Side-chain substitutions in a minibinder against YceD

The binder covers a mixed surface on the large ribosomal RNA subunit accumulation protein YceD: a run of hydrophobic residues, a neighbouring group of acidic side chains, and loops and a helix near the C terminus. The binder itself has 75 residues and three helices.

Target sequence: MQKVKLPLTLDPVRTAQKRLDYQGIYTPDQVERVAESVVSVDSDVECSMSFAIDNQRLAVLNGDAKVTVTLECQRCGKPFTHQVYTTYCFSPVRSDEQAEALPEAYEPIEVNEFGEIDLLAMVEDEIILALPVVPVHDSEHCEVSEADMVFGELPEEAQKPNPFAVLASLKRK

Starting binder sequence: SRKTLRQYFYDSVLQMIDVAYRRPIRREKAIPKVKRIATNMLAEKFGEEFREEIREFIEELAEMAQAEVRRRRAQ

Predicted complex (target, then binder):
């Protein structure tokens, strides 16, 4: 079944009142910020999104996003493919007061003056936040061990103990 | 030449902090989220027993990243 392109923006409150669900995609050329963060975007970004009003009368967007990207292994320098999968739970807000009042389970998402959210920007944000902090492929497929990676020895800039120098020495026995 | 592991951690945290700063309303909730995500990823990679040391390290990187993002936005 061919996937449908998702809207770039929508009114989350009205969509939640209608209890609408979305299943669709953004294409690699739409996700420019993700493309800047990886070697390449190798698939469509597949998203499922569920809009509802919760028992506290809040509009809630629950969803996920999945995309395959190429990253550069920071251990050996070779490219490798990585599947990003992430979930999110947002509730629309218009102010800092509303954002602070949200249950901890909900992330705030700002609506514009027309009551709409930038859905593409939200999905890109969540994918970027799900990228590995240090992209490395499995040691089984990498000839360079973690011990061979140079952990920064910046003179004078390293004012506090670097916990990863300690961690590297303890874990590499 | 290869980047150091510290430089890769910083570059990743900087990217995540930039996400937080793109949305002012989200920034106050998003910065703690960024720190938590980065801490969890490193604790998973290097060991849960080092979580507190990792958290303090991420706090430092996040402060540096916030200063850098603020500097870029002032230009």
């Amino acid at each position: 079944m061919q996937k449908v392109k998702l809207p770039l923006t929508l009114d989350p409150v009205r969509t939640a009142q209608k209890r609408l669900d979305y299943q669709g995609i953004y294409t690699p050329d739409q996700v420019e910020r993700v493309a800047e963060s990886v070697v390449s975007v190798d698939s469509d970004v597949e998203c499922s999104m569920s809009f509802a009003i919760d028992n506290q009368r809040l509009a809630v967007l629950n969803g996920d996003a999945k995309v395959t990207v190429t990253l550069e292994c920071q251990r050996c320098g070779k490219p490798f493919t990585h599947q990003v999968y992430t979930t999110y739970c947002f509730s629309p807000v218009r102010s800092d007061e509303q954002a602070e009042a949200l249950p901890e389970a909900y992330e705030p998402i700002e609506v514009n003056e027309f009551g709409e959210i930038d859905l593409l920007a939200m999905v890109e944000d969540e994918i970027i936040l799900a990228l590995p902090v240090v992209p490395v492929h499995d040691s089984e497929h990498c000839e360079v061990s973690e011990a061979d990676m140079v952990f920064g020895e910046l003179p004078e800039e390293a004012q506090k103990p670097n916990p990863f120098a300690v961690l590297a020495s303890l874990k590499r026995k | 030449s290869r980047k150091t592991l510290r430089q890769y951690f910083y570059d990743s945290v900087l990217q995540m902090i930039d996400v937080a700063y793109r949305r002012p309303i989200r920034r106050e909730k998003a910065i703690p989220k960024v720190k938590r995500i980065a801490t969890n990823m490193l604790a998973e990679k290097f060991g849960e027993e080092f979580r507190e040391e990792i958290r303090e390290f991420i706090e430092e990187l996040a402060e540096m990243a916030q200063a850098e993002v603020r500097r870029r936005r002032a230009q």

Every structure and outcome here reflects a computational model's view of the interface, and none is a laboratory measurement. Each variant is made from and compared with the baseline, the best design so far. Substituted positions always belong to the binder.

1. V to R at position 19, in helix 1, is predicted to weaken binding greatly. Valine rests against target D125, I128 and L129, whereas the arginine variant cannot be placed reliably on the target. A long, charged side chain probably fits poorly in this largely nonpolar spot, even with an aspartate nearby.

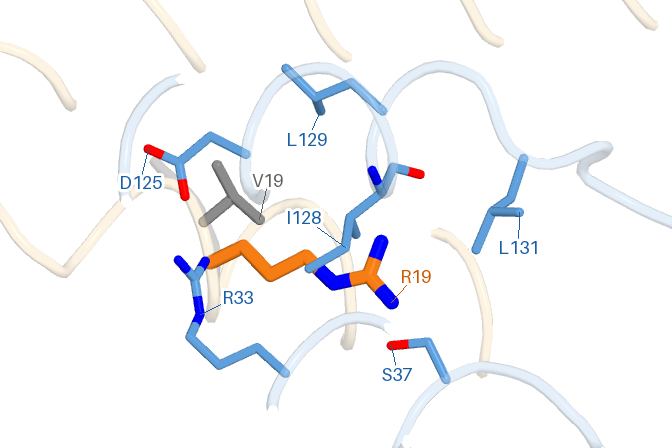
V to R at position 19, laid onto the baseline pose, with the old side chain gray, the new one orange and target residues, including D125, I128 and L129, blue. Here and below, any dashes link polar atoms that lie close in one sampled model; a bond that most other predictions lack is treated as absent in the text.

2. F to Y at position 50, in the loop before helix 3, leaves predicted binding about the same. Phenylalanine touches target L167, L170 and K171, and tyrosine keeps only L167. New contacts elsewhere, from binder I25 to target V93 and binder F57 to target F151, may offset the loss. The baseline keeps F50.

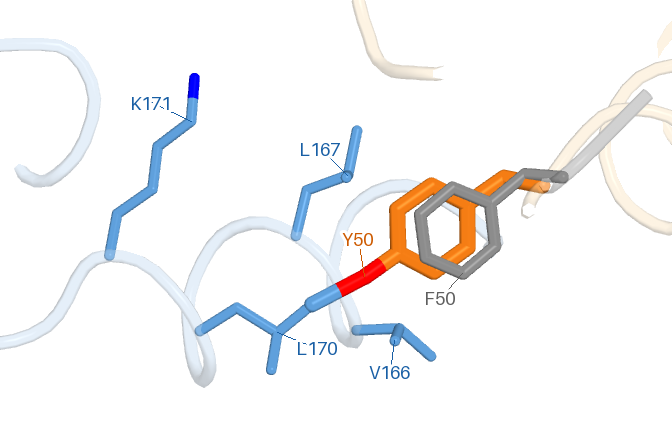
F to Y at position 50, beside target L167, L170 and K171.

3. With R to L at position 23, in the loop after helix 1, the modelled interface deteriorates. Arginine forms a salt bridge with target D125, which leucine cannot do, and the variant has no dependable pose. The charge pair likely helps to anchor this loop.

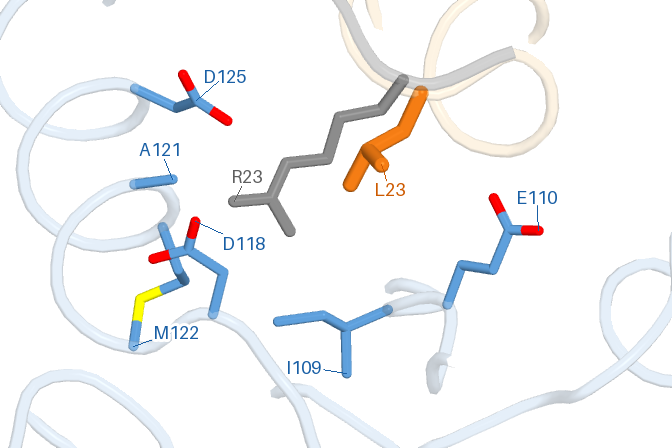
R to L at position 23, near target E110, M122 and D125.

4. I to W at position 37, in helix 2, is predicted to weaken binding. Isoleucine only grazes target L129, and with tryptophan the binder's placement becomes uncertain. A light contact need not mean there is room for a large ring.

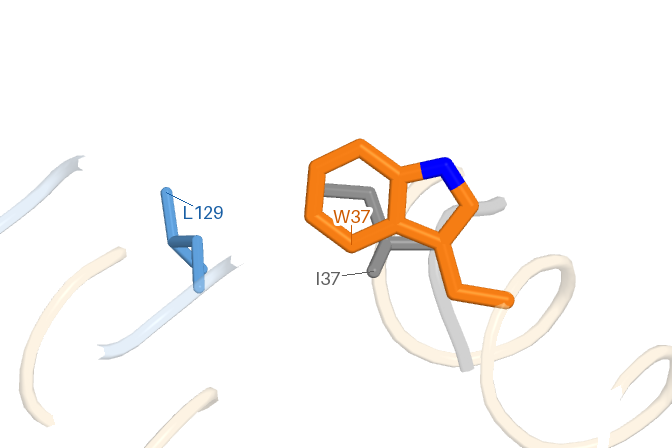
I to W at position 37, next to target L129.

5. R to D at position 22, in helix 1, makes little difference to the modelled interface and is not kept. Arginine lies against target R33, bringing two positive charges together, while aspartate hardly reaches it. Relief of the repulsion may be cancelled by the loss of packing.

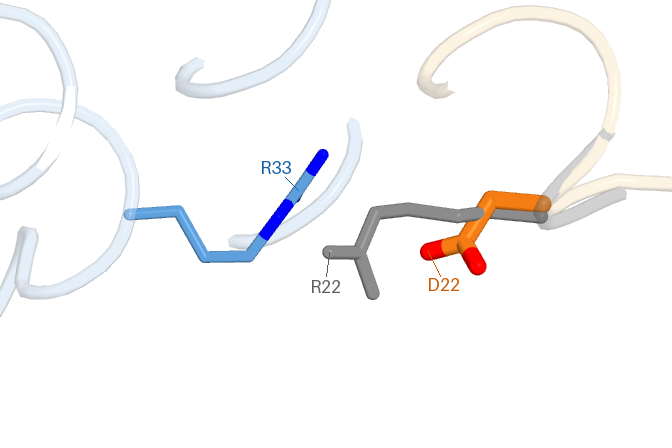
R to D at position 22, next to target R33.

6. R to Y at position 2, in the N-terminal loop, leaves predicted binding essentially unchanged. Arginine's hydrogen bond to the backbone of target D148 disappears, and tyrosine finds no lasting partner. Binder T4 also loses target F151, and binder F50 loses target L170. These contacts appear dispensable, and the baseline stands.

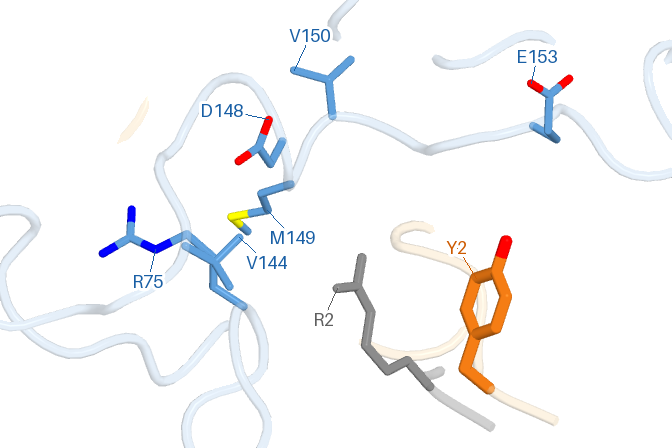
R to Y at position 2, near target D148, M149 and V150.

7. With F to Y at position 46, in helix 2, the modelled interface improves. Phenylalanine contacts target F164 and K171; tyrosine lies along N162, P163 and F164 and makes a backbone hydrogen bond with N162. Elsewhere, binder R6 and F57 gain contacts with target F151, and binder F50 trades target L170 for A168. The more polar ring may settle this part of the target into a better fit. Y46 joins the baseline.

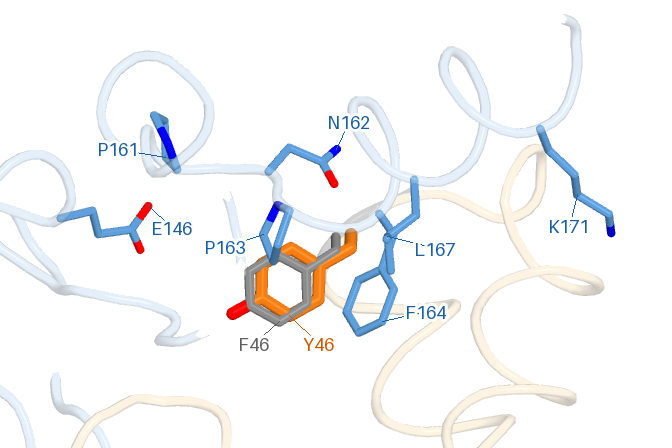
F to Y at position 46, with target N162, P163, F164 and K171.

8. F to Q at position 9, in helix 1, together with E to W at position 53, in helix 3, is predicted to weaken binding. Glutamine keeps phenylalanine's contacts with target V133 and V134 but loses F151 and F164. Tryptophan gives up glutamate's contact with target A168, and several other contacts rearrange. Lost aromatic packing is a plausible cause, but the effects of the two substitutions cannot be separated.

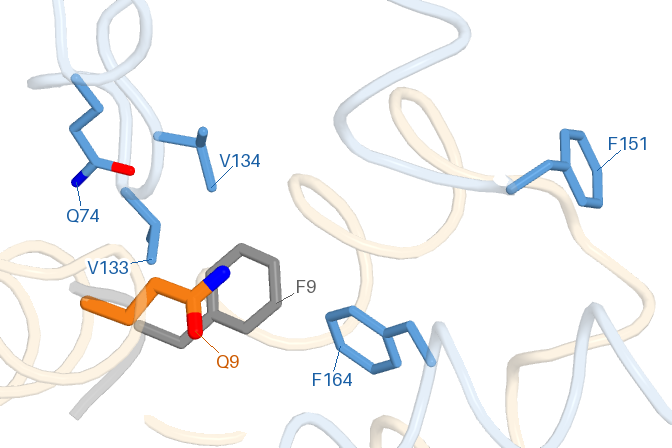
F to Q at position 9, among target V133, V134, F151 and F164.

9. Q to R at position 15, in helix 1, is predicted to strengthen binding. Glutamine hydrogen-bonds to target S37 and touches I128, while arginine lies against both without that bond. Its longer hydrocarbon stem may cover this surface better, though the contacts alone do not establish why. R15 is carried forward.

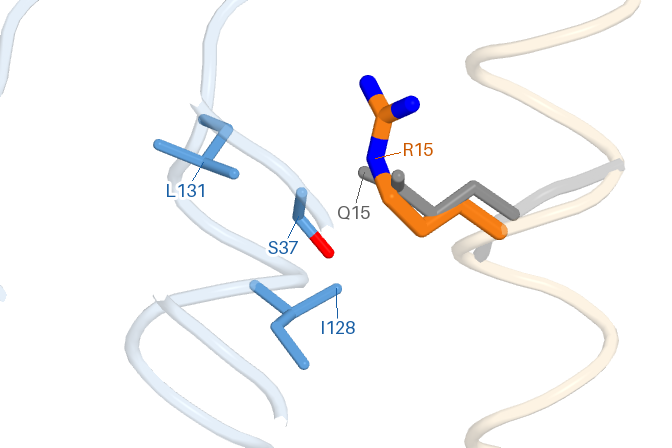
Q to R at position 15, with target S37, I128 and L131.

10. With R to N at position 15, the modelled interface deteriorates sharply. Asparagine restores a hydrogen bond to target S37 but loses I128, and binder K33 stops packing against target E107. Since glutamine and arginine both reach I128, that reach seems more valuable than the hydrogen bond.

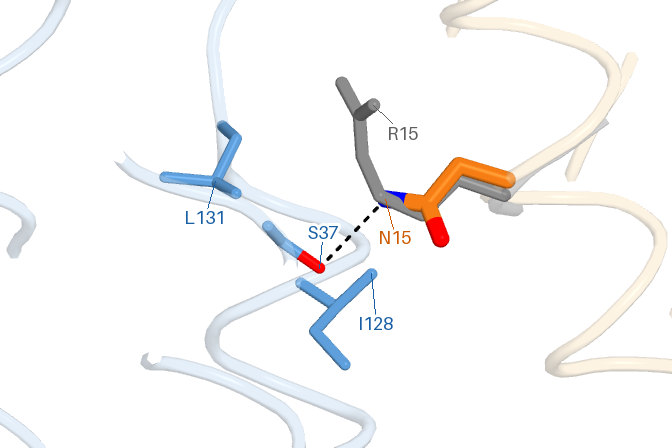
R to N at position 15, with target S37, I128 and L131.

11. R to Y at position 15 is predicted to weaken binding greatly. Where arginine rests on target S37 and I128, tyrosine yields no trustworthy placement of the binder. Size alone seems insufficient: the site appears to suit a long, flexible chain better than a rigid ring.

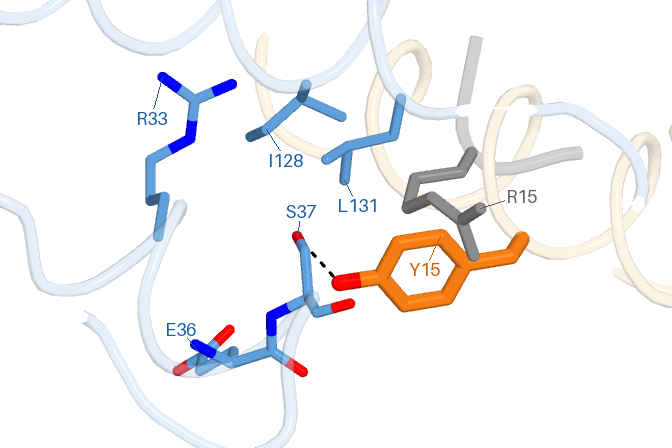
R to Y at position 15, near target E36, S37 and I128.

12. K to A at position 45, in helix 2, leaves the modelled interface about as good as before. Lysine packs against target V134 but sits near the positive R75. Alanine removes the repulsion and most of the packing, perhaps an even trade. K45 stays.

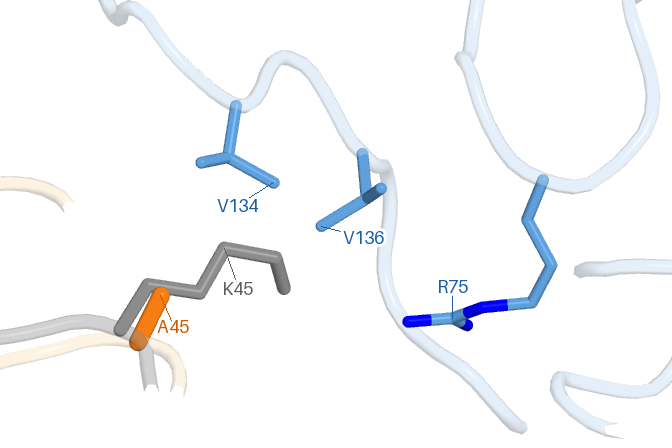
K to A at position 45, near target R75, V134 and V136.

13. K to I at position 33, in helix 2, is predicted to weaken binding. In the baseline, lysine lies against target E107 and forms a salt bridge with it. Isoleucine holds no consistent contact, and binder M41 loses target P132. A short, uncharged side chain seems ill suited to this acidic patch.

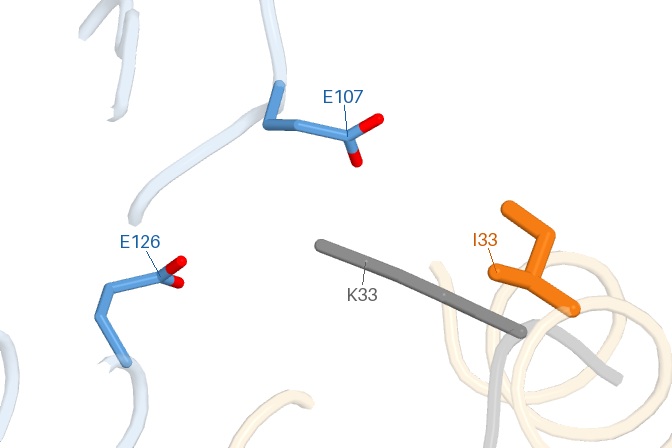
K to I at position 33, with target E107 and E126.

14. With K to R at position 33, the modelled interface improves. Arginine keeps the contacts with target E107 and adds a salt bridge to E126, probably because its broad guanidinium group can span both carboxylates. Binder L5 gains target V134 and binder R6 packs against target F151, while binder R15 leaves target S37. The arginine enters the baseline.

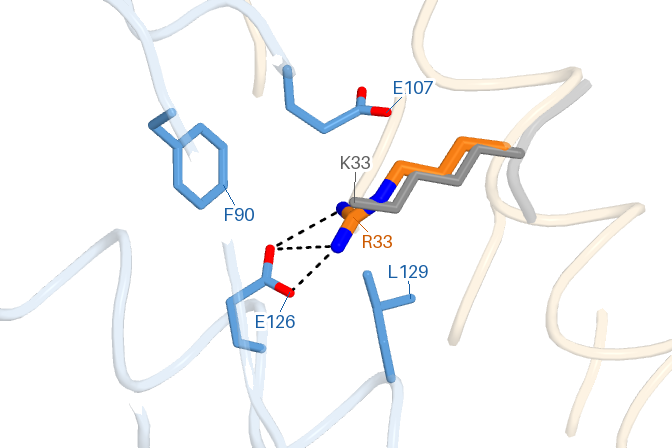
K to R at position 33, with target F90, E107, E126 and L129.

15. R to F at position 33 is predicted to weaken binding severely. The salt bridges to target E107 and E126 vanish, and the ring finds no stable partner. Contacts also shift along helix 1, where binder F9 loses target V133. Taken with the isoleucine variant, this suggests a need for positive charge on a long side chain.

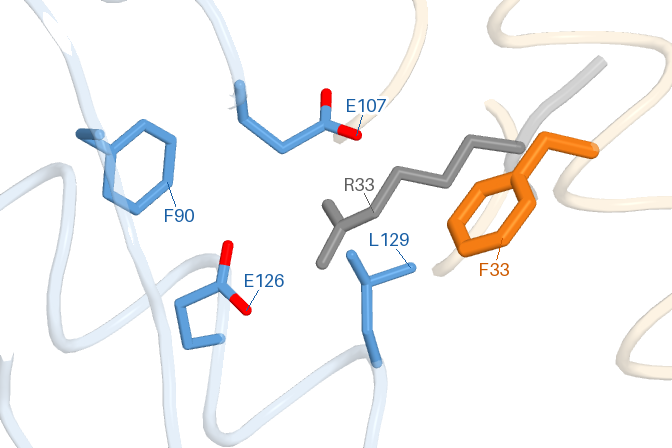
R to F at position 33, with target F90, E107, E126 and L129.

16. R to G at position 26, in the loop before helix 2, combined with F to L at position 57, in helix 3, is predicted to strengthen binding. Glycine keeps the backbone hydrogen bond to target D96 without arginine's packing there. Leucine retains target F164 but loses F151, and binder L42 loses target F164. These losses do not explain the gain. Glycine might ease the turn, or leucine might fit better, but neither is tested alone. Both are carried forward.

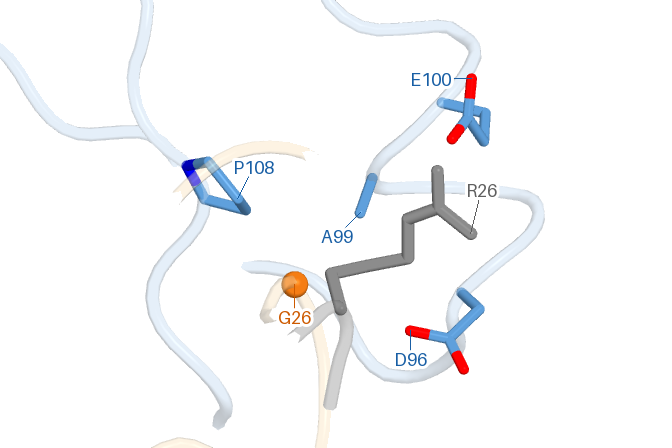
R to G at position 26, near target D96, A99 and P108.

17. With V to H at position 19, the modelled interface deteriorates markedly. Histidine hydrogen-bonds to target D125 but gives up valine's packing against D125, I128 and L129, and binder E28 comes close to the similarly charged target E100. As with arginine here, a larger polar side chain seems a poor replacement for a compact hydrophobic one.

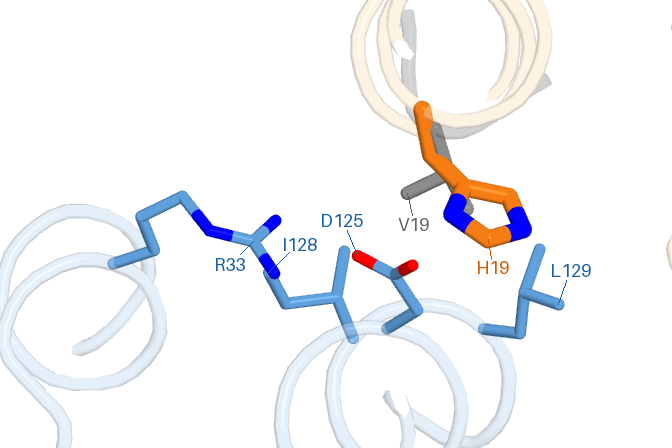
V to H at position 19, with target D125, I128 and L129.

18. E to D at position 52, in helix 3, has no appreciable effect on predicted binding. Neither residue makes a persistent contact with the target, and the charge is conserved, which probably accounts for the result. The baseline keeps E52.

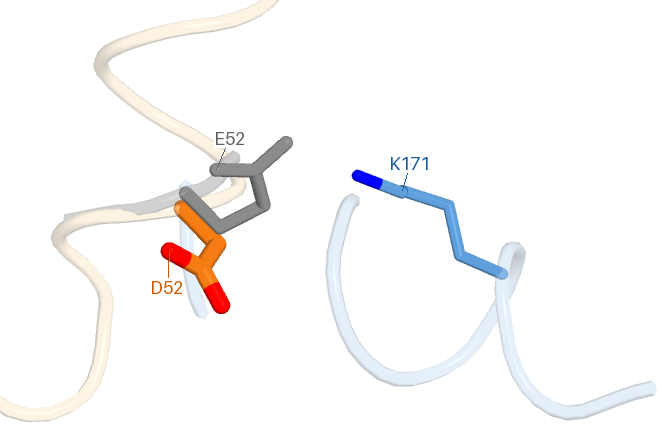
E to D at position 52, shown with target K171.

The best design is variant 16, which carries Q to R at position 15, R to G at position 26, K to R at position 33, F to Y at position 46 and F to L at position 57. It is predicted to bind far better than the starting design, and its interface is modelled with confidence.

Final binder sequence: SRKTLRQYFYDSVLRMIDVAYRRPIGREKAIPRVKRIATNMLAEKYGEEFREEIRELIEELAEMAQAEVRRRRAQ

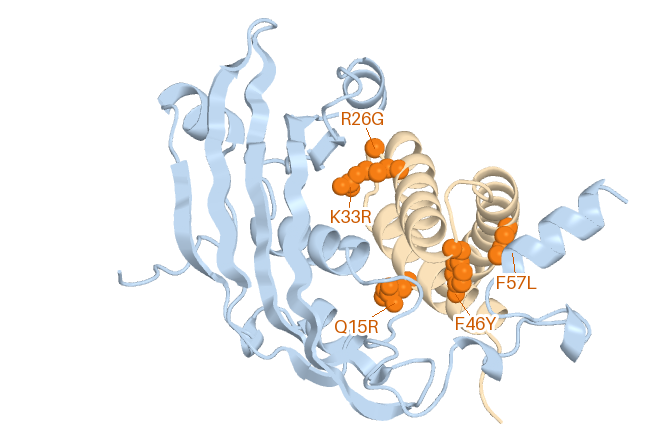
The final complex, with the target pale blue, the binder pale orange and the side chains that differ from the start as orange spheres.

On YceD's hydrophobic surface, the predictions favor nonpolar side chains of well-matched size. A compact valine at binder position 19 fits against target I128 and L129, and a long, flexible arginine at position 15 reaches target I128 and L131. Tyrosine is preferred to phenylalanine at position 46, beside target N162 to F164. Binder F9, F50 and L57 also gather around target F164. Binder L5, M16 and M41 add further packing, although no variant tests them.

At the acidic patch, the predictions favor positive charge: arginine at binder position 23 for target D125 and E126, and arginine at position 33 for target E107 and E126. Binder G26 and L57 are supported only as a pair, and the substitutions tried at positions 2, 22, 45, 50 and 52 matter little. The predictions argue against hydrophobic replacements at 23 and 33, larger polar residues at 19, short or aromatic side chains at 15, a bulky ring at 37 and, less certainly, removal of the aromatic ring at 9.